# Side-chain replacements in an antibody Fv against the ribonuclease P protein

## The covered surface

On the protein component of bacterial ribonuclease P, this antibody Fv covers a helical stretch with exposed leucines, together with neighbouring strands and loops rich in lysine. All structures and binding effects described here come from computation and remain to be tested in the laboratory.

Target sequence: MLPVKRRIPKQSLLVALKQNKVFSSELVTLRVHFRKFDPATPSSKTNLFSVIIPNKVLPRAVDRHLIKRRIYQIIEEELKNLKENQTNLIIKIKKNPLNLNFSELKKEIIKLFNQARLLK

Starting design: VH: QVQLLESGGKLVKPGGSLRLSCAASGFTFSDYDMIWIRQAPGKGLEWISYIDSDDDITIYADSLMGRFTISRDNAKNSLYLQMNSLRTEDTAVYYCARLTPVTGKDGFEYLIIAHWGQGTLVTVSS VL: DIVMTQSPLSLPVTPGEPASISCRSSQSLKNGLGINLLEWYLQKPGQSPQLLIYLASNRLSGVPDRFSGSGSGTDFTLKISRVEAEDAGVYYCMQLVSDSQTFGGGTKVEIK

Predicted complex (target, then binder):
């Protein structure tokens, strides 16, 4: 489960949504926002993540909670393979993913990380 | 062309509630993120809240302390702001605005505030 | 918090003469790719604000070429090469780096 300190703060989410580069598949959208460079703030060097699962994609809260936890677990497992580029990474689910197992969902997420050149 | 028309502003007492509406026309409303911005009399501009085009993401200025709720009805081309627990400092002209994407030379998409409504006045006074 | 400071607070200008408005930020407005995240707006008397300049120097379509934006990092300038009567109003700068502060305090341009 990805630690809260690796998640985009609520107050920073709007700026990330207003300025980003988009990578998409049928299942998921990845928005990449490079934060302001600040060499005096060490925590600003890490990548931060947000997972968005629209109600219209998964109407039941239990399903959204399940998929969000799976995606945060995938991100946590991949942290060692990601460049730390001071970026905000917003992952939005576009289609119902309940027919995918953990491994299949992970492959979809990693494919977008690769397209965004975020892998080491 | 692009038109945004706010309504619902009126005089309310402190602690009261009020719902503002913004009617959109001249563009495909469901394709655009929307924002509320206010201006107190004789003061500058203050952003209030944001909602994305899909009604999936809402964001509020910290100063609102959870008292306001942004919503949209894409079938009716309408944006709303529900304001609760109103205070005298909420007295302002309230604008709805459309966020319009532009692509920078870096290939990144930037949302600019290119189209504003005419505003609706909310007065909070005892 | 990013503090946006505009100067002057009031600027009387004779028609046909140039005008220059300064906007300073407490932190750099550059993103990680060197793009300056600053906008300029004009609010004419009795009207809603209108966007003039985005990304520090890009003129919005339909804005007259007498308006130009310049600057980088923490210091930005809006220039009007030949002020016209219709340019009267309050000019605002706005930063796009954070959500906590969006607009400067304004510069009132008066024609006379």
């Amino acid at each position: 489960m990805l630690p809260v300190k690796r998640r985009i703060p609520k107050q920073s989410l709007l700026v990330a949504l207003k300025q980003n580069k988009v990578f998409s598949s049928e299942l998921v959208t990845l928005r990449v926002h490079f934060r302001k460079f600040d060499p005096a703030t060490p925590s600003s060097k890490t990548n931060l993540f947000s997972v968005i699962i629209p109600n219209k994609v998964l109407p039941r809260a239990v399903d959204r909670h399940l998929i969000k936890r799976r995606i945060y677990q995938i991100i946590e497992e991949e942290l060692k393979n990601l460049k730390e580029n001071q970026t905000n990474l917003i992952i939005k689910i576009k289609k119902n993913p309940l027919n995918l197992n953990f491994s299949e969902l992970k492959k979809e997420i990693i494919k977008l990380f690769n397209q965004a050149r975020l892998l080491k | 062309q692009v038109q945004l028309l706010e309504s619902g502003g009126k005089l309310v007492k402190p602690g009261g509630s009020l719902r503002l509406s913004c009617a959109a026309s001249g563009f495909t409303f469901s394709d655009y993120d929307m924002i509320w911005i206010r201006q107190a009399p004789g003061k500058g501009l203050e952003w209030i809240s944001y909602i994305d085009s899909d009604d999936d993401i809402t964001i509020y200025a910290d100063s609102l302390m959870g008292r306001f709720t942004i919503s949209r009805d894409n079938a009716k081309n309408s944006l709303y702001l529900q304001m609760n627990s109103l205070r005298t400092e909420d007295t302002a002209v309230y604008y709805c605005a459309r966020l319009t994407p532009v692509t920078g030379k870096d290939g990144f998409e930037y949302l600019i505030i290119a189209h504003w409504g005419q505003g609706t006045l909310v007065t909070v006074s005892s | 918090d990013i503090v946006m400071t505009q100067s002057p607070l009031s600027l009387p200008v004779t028609p046909g003469e140039p005008a220059s408005i300064s906007c300073r930020s407490s932190q750099s407005l550059k993103n990680g790719l060197g793009i300056n995240l600053l906008e300029w707006y004009l609010q004419k008397p009795g009207q809603s604000p209108q966007l003039l300049i985005y990304l520090a120097s890009n003129r919005l379509s339909g804005v007259p070429d007498r308006f130009s934006g310049s600057g980088s990092g923490t210091d930005f300038t809006l220039k009007i090469s030949r002020v016209e009567a219709e340019d009267a109003g309050v000019y605002y700068c706005m930063q796009l780096v954070s959500d906590s502060q969006t607009f400067g305090g304004g510069t009132k341009v008066e024609i006379k």

Binder residues are marked HC (heavy chain) or LC (light chain), and numbering is sequential along each chain. Every candidate is built on the running best, initially the starting design, and compared with it.

## The helical leucines

The first candidate changes HC tyrosine 50 to arginine and HC phenylalanine 108 to isoleucine. The tyrosine, in CDR-H2, rests on target Leu14 and Leu17, while the phenylalanine, in CDR-H3, lies against target Asn20, Lys21 and Phe34. Predicted affinity is lower. No reliable binding arrangement emerges, and the loss of either aromatic ring could be responsible.

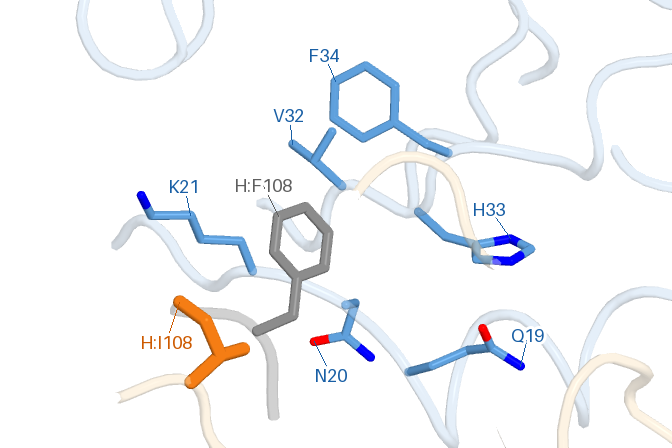
HC phenylalanine 108 to isoleucine, overlaid on the earlier pose, with the old side chain gray, the new one orange and target residues, including Asn20, Lys21 and Phe34, blue. Here and below, any dashes link polar atoms that lie close in one sampled model; a bond that most other predictions lack is treated as absent in the text.

Changing HC tyrosine 50 to glutamate alters only the contact with the two target leucines. The replacement is expected to hurt. The complex cannot be modelled with confidence, but a carboxylate is plausibly a poor partner for nonpolar side chains.

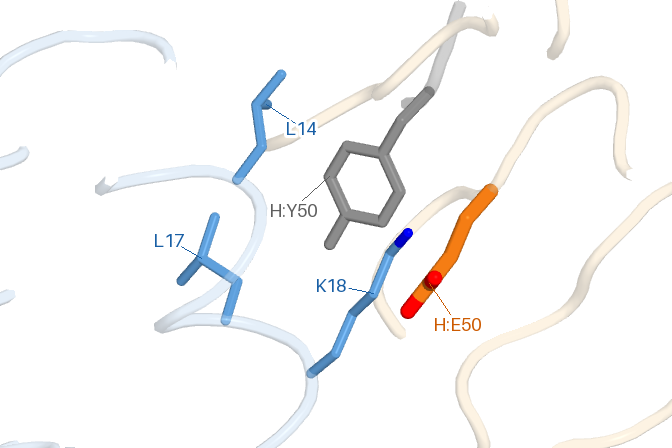
HC tyrosine 50 to glutamate, with target Leu14, Leu17 and Lys18.

HC tyrosine 50 to glycine removes the side chain from the same patch. This candidate is expected to be a weaker binder. Its placement is also uncertain, but since glycine adds no charge, losing the ring may itself be costly.

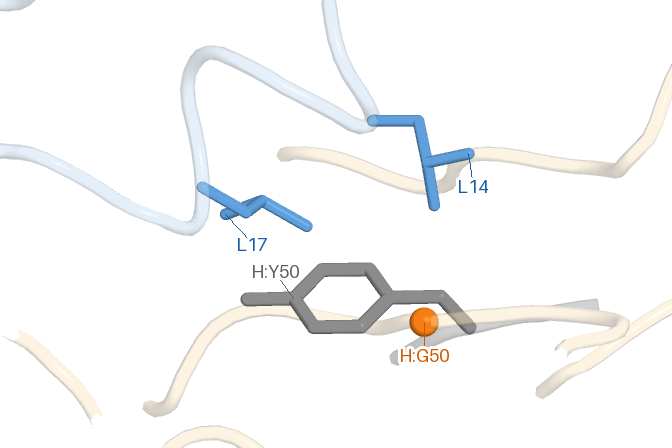
HC tyrosine 50 to glycine, with target Leu14 and Leu17.

## The light-chain loops and CDR-H2

The next candidate pairs LC asparagine 31 to alanine with LC leucine 96 to asparagine. The original asparagine, in CDR-L1, grazes target Gln19, Phe34 and Arg35, and the leucine, in CDR-L3, hydrogen-bonds to target Gln19 through its backbone. The pair is predicted to be harmful. Without a dependable structure, the cause remains open.

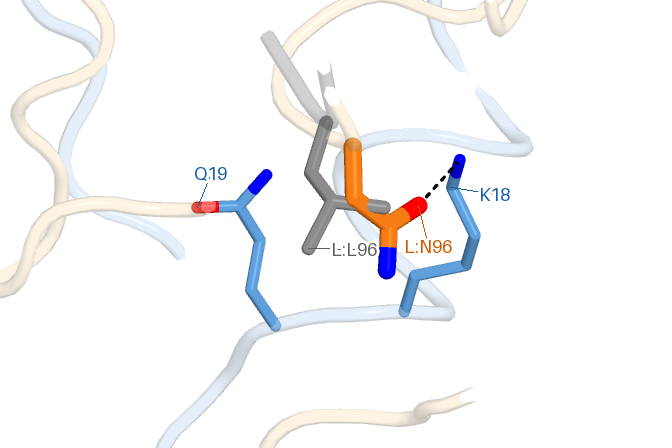
LC leucine 96 to asparagine, with target Lys18 and Gln19.

LC serine 28 to alanine affects a CDR-L1 residue that only brushes target Lys36. Predicted affinity is about the same, and the replacement is not kept. The alanine backbone hydrogen-bonds to that lysine, while HC Asp52 and HC Asp56 lose their salt bridges to target Lys92. These shifts may offset each other, or the bridges may contribute little.

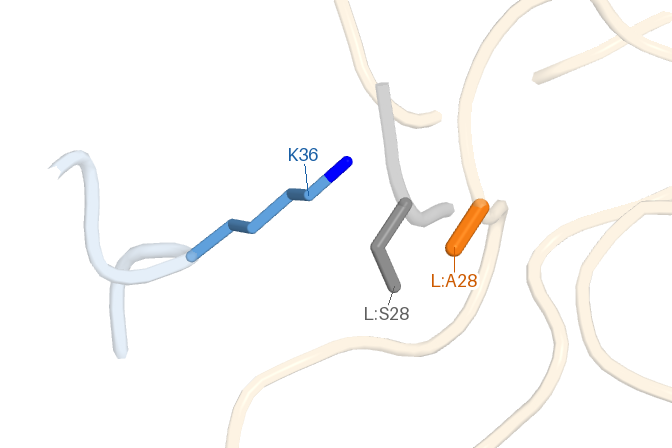
LC serine 28 to alanine, with target Lys36.

Another candidate combines HC aspartate 54 to tryptophan with LC aspartate 99 to threonine. HC Asp54 forms salt bridges with target Lys56 and Lys92, and LC Asp99 touches target Gln11 and Leu14 and hydrogen-bonds to the backbone of target Val15. A weaker binder is expected. The new contacts are unresolved, so lost charge pairing, a lost hydrogen bond and added bulk are all possible causes.

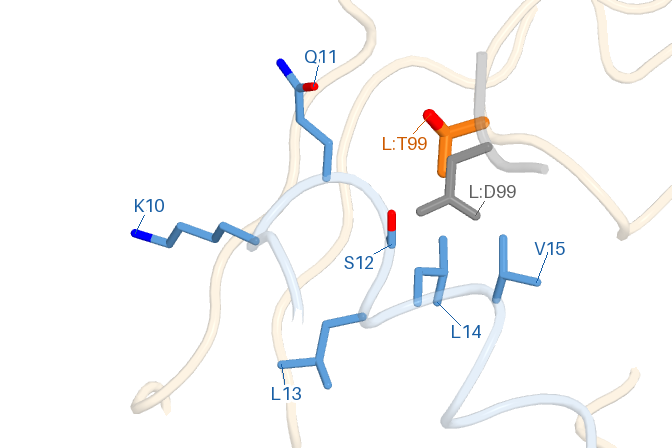
LC aspartate 99 to threonine, with target residues Lys10 through Val15.

HC tyrosine 50 to threonine comes together with HC isoleucine 57 to leucine. Both original residues contact target Leu17, with the tyrosine also reaching target Leu14 and the isoleucine target Ile52. Predicted affinity falls. No trustworthy pose results; the outcome fits a need for the ring, although the leucine may contribute.

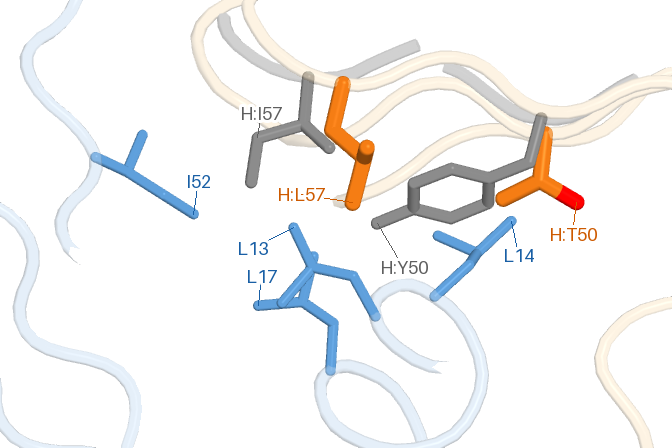
HC isoleucine 57 to leucine and HC tyrosine 50 to threonine, with target Leu14, Leu17 and Ile52.

HC aspartate 56 to serine replaces a CDR-H2 residue that leans on target Pro54 and forms a salt bridge with target Lys92. The candidate is expected to be a much stronger binder and becomes the running best. Serine keeps the proline contact and gives up the bridge. Elsewhere, HC Asp54 now meets target Pro54, HC Glu109 meets target Val22, and LC Leu96 meets target Lys18. Because HC Asp52 and HC Asp54 already pair with target Lys92, a small neutral residue may relieve crowding among negative charges.

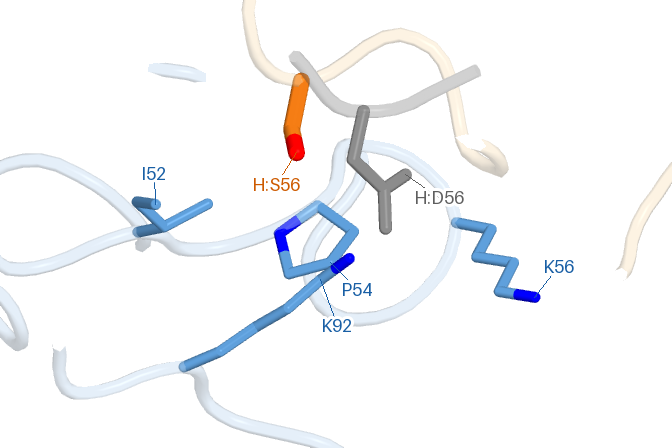
HC aspartate 56 to serine, with target Pro54, Lys56 and Lys92.

LC serine 28 to glutamate follows, at a position whose backbone now hydrogen-bonds to target Lys36. It is predicted to be harmless but offers no gain, so serine stays. Glutamate retains the bond and lies along the lysine, while LC Gln27 loses its own hydrogen bond to it, perhaps an even trade.

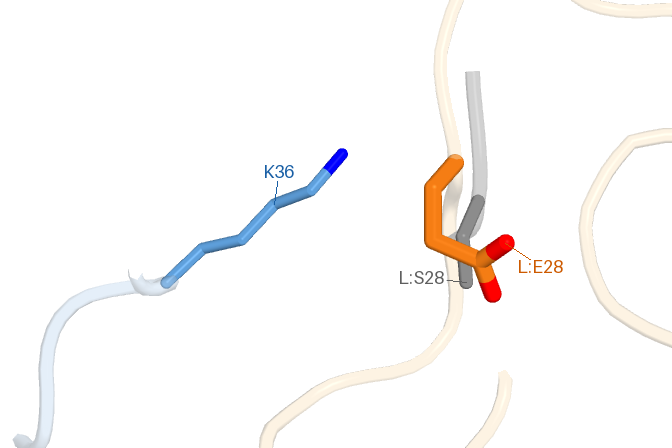
LC serine 28 to glutamate, with target Lys36.

HC tyrosine 50 to alanine leaves a methyl group where the ring covers target Leu14 and Leu17. Predicted affinity is far lower. The binding mode is uncertain, but the result suggests that a small nonpolar group cannot substitute for the broad aromatic surface.

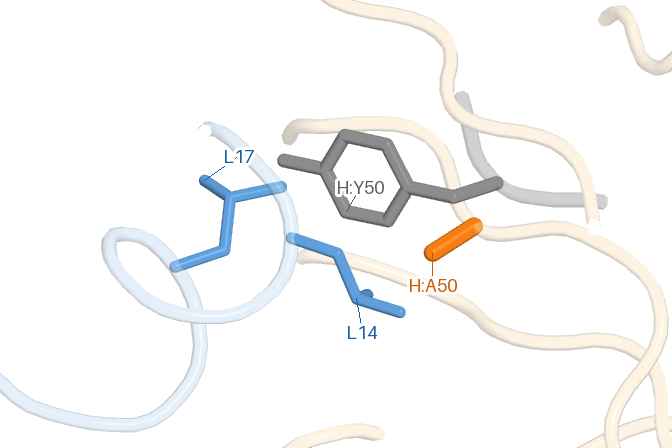
HC tyrosine 50 to alanine, with target Leu14 and Leu17.

## Around target Lys18, Gln19 and Phe34

HC leucine 111 to glutamate changes a CDR-H3 residue that rests against target Lys18 and shares a main-chain hydrogen bond with it. The replacement is expected to hurt badly. Both contacts persist, and new hydrogen bonds link LC Asn31 to target Gln19 and LC Gly32 to target Arg35, so the contacts do not explain the loss. One possibility is the cost of partly burying a carboxylate that forms no salt bridge.

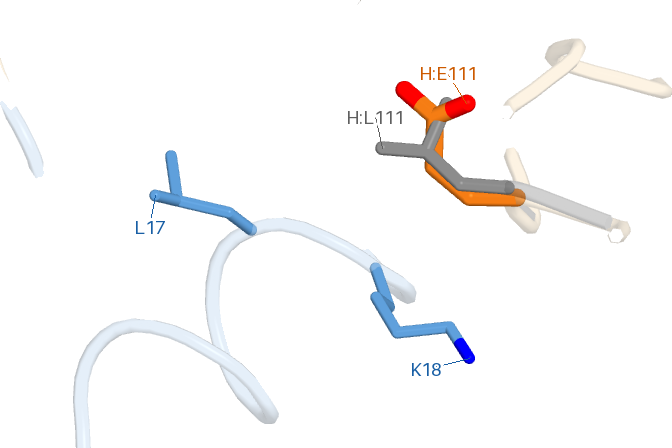
HC leucine 111 to glutamate, with target Leu17 and Lys18.

The following candidate joins HC isoleucine 112 to valine with LC leucine 96 to alanine. The isoleucine has no persistent target contact, whereas the leucine touches target Lys18 and bonds through its backbone to target Gln19. Predicted affinity is higher, and both replacements are carried forward. Alanine keeps only the backbone bond. LC Asn31 gains a hydrogen bond to target Gln19 and LC Asp99 reaches target Val15, while HC Glu109 leaves target Val22 and LC Gln101 leaves target Leu14. Smaller side chains may let the loops settle differently, though neither replacement can be credited alone.

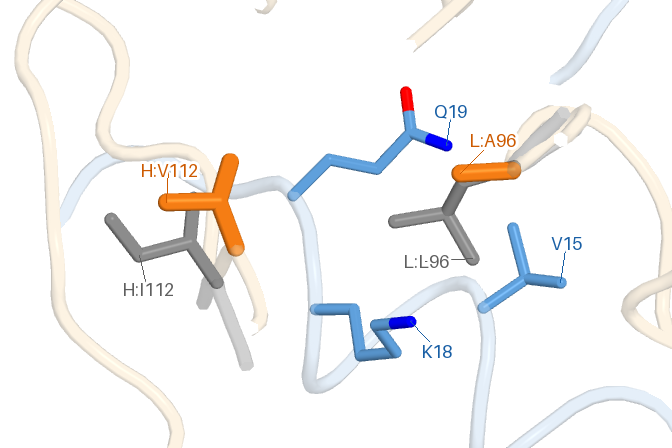
LC leucine 96 to alanine and HC isoleucine 112 to valine, with target Val15, Lys18 and Gln19.

LC leucine 33 to asparagine alters a CDR-L1 side chain lying on target Phe34. It is predicted to be helpful and enters the running best. Asparagine only skims the ring, and LC Ala96 loses its backbone bond to target Gln19. These losses do not account for the gain; a polar residue may simply suit a partly exposed site.

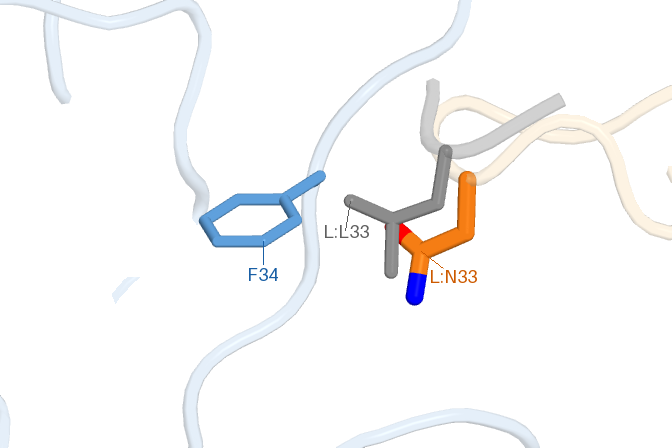
LC leucine 33 to asparagine, with target Phe34.

HC alanine 114 to glycine trims a CDR-H3 residue with no lasting contact to the target. Predicted affinity is essentially unchanged, and alanine is retained. Glycine likewise stays clear of the target, which probably explains the result.

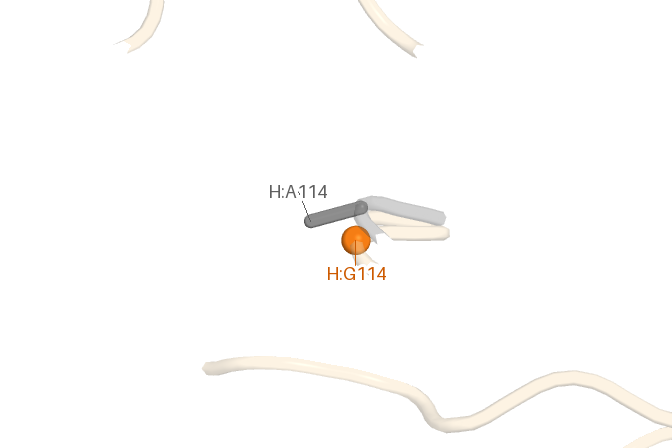
HC alanine 114 to glycine, with no target residue near enough to be drawn.

## The interface as a whole

The best design carries HC aspartate 56 to serine, HC isoleucine 112 to valine, LC leucine 33 to asparagine and LC leucine 96 to alanine. Its interface is modelled with confidence, and its predicted affinity is far higher than that of the starting design.

Final design: VH: QVQLLESGGKLVKPGGSLRLSCAASGFTFSDYDMIWIRQAPGKGLEWISYIDSDDSITIYADSLMGRFTISRDNAKNSLYLQMNSLRTEDTAVYYCARLTPVTGKDGFEYLVIAHWGQGTLVTVSS VL: DIVMTQSPLSLPVTPGEPASISCRSSQSLKNGNGINLLEWYLQKPGQSPQLLIYLASNRLSGVPDRFSGSGSGTDFTLKISRVEAEDAGVYYCMQAVSDSQTFGGGTKVEIK

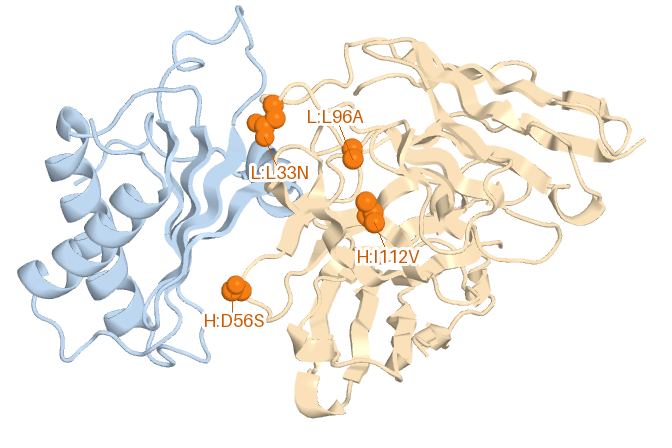
The final complex, with the target pale blue, the binder pale orange and side chains that differ from the start as orange spheres.

The predictions favor a nonpolar cover for the target's helical leucines, built from HC Tyr50 alongside HC Trp47, Ile57 and Ile59. HC Leu111 lies against target Lys18, and HC Phe108 against target Phe34. HC Asp52 and Asp54 pair with target Lys92, and LC Asp99 hydrogen-bonds to the helix backbone, although none of these aspartates is tested alone.

Around this core, the predictions prefer a small neutral residue at HC 56, a polar one at LC 33 and, jointly, smaller side chains at HC 112 and LC 96, while LC 28 and HC 114 tolerate the replacements tried. They argue against shrinking or charging HC Tyr50, and against adding an acid, as at HC 111, merely because a target lysine is nearby.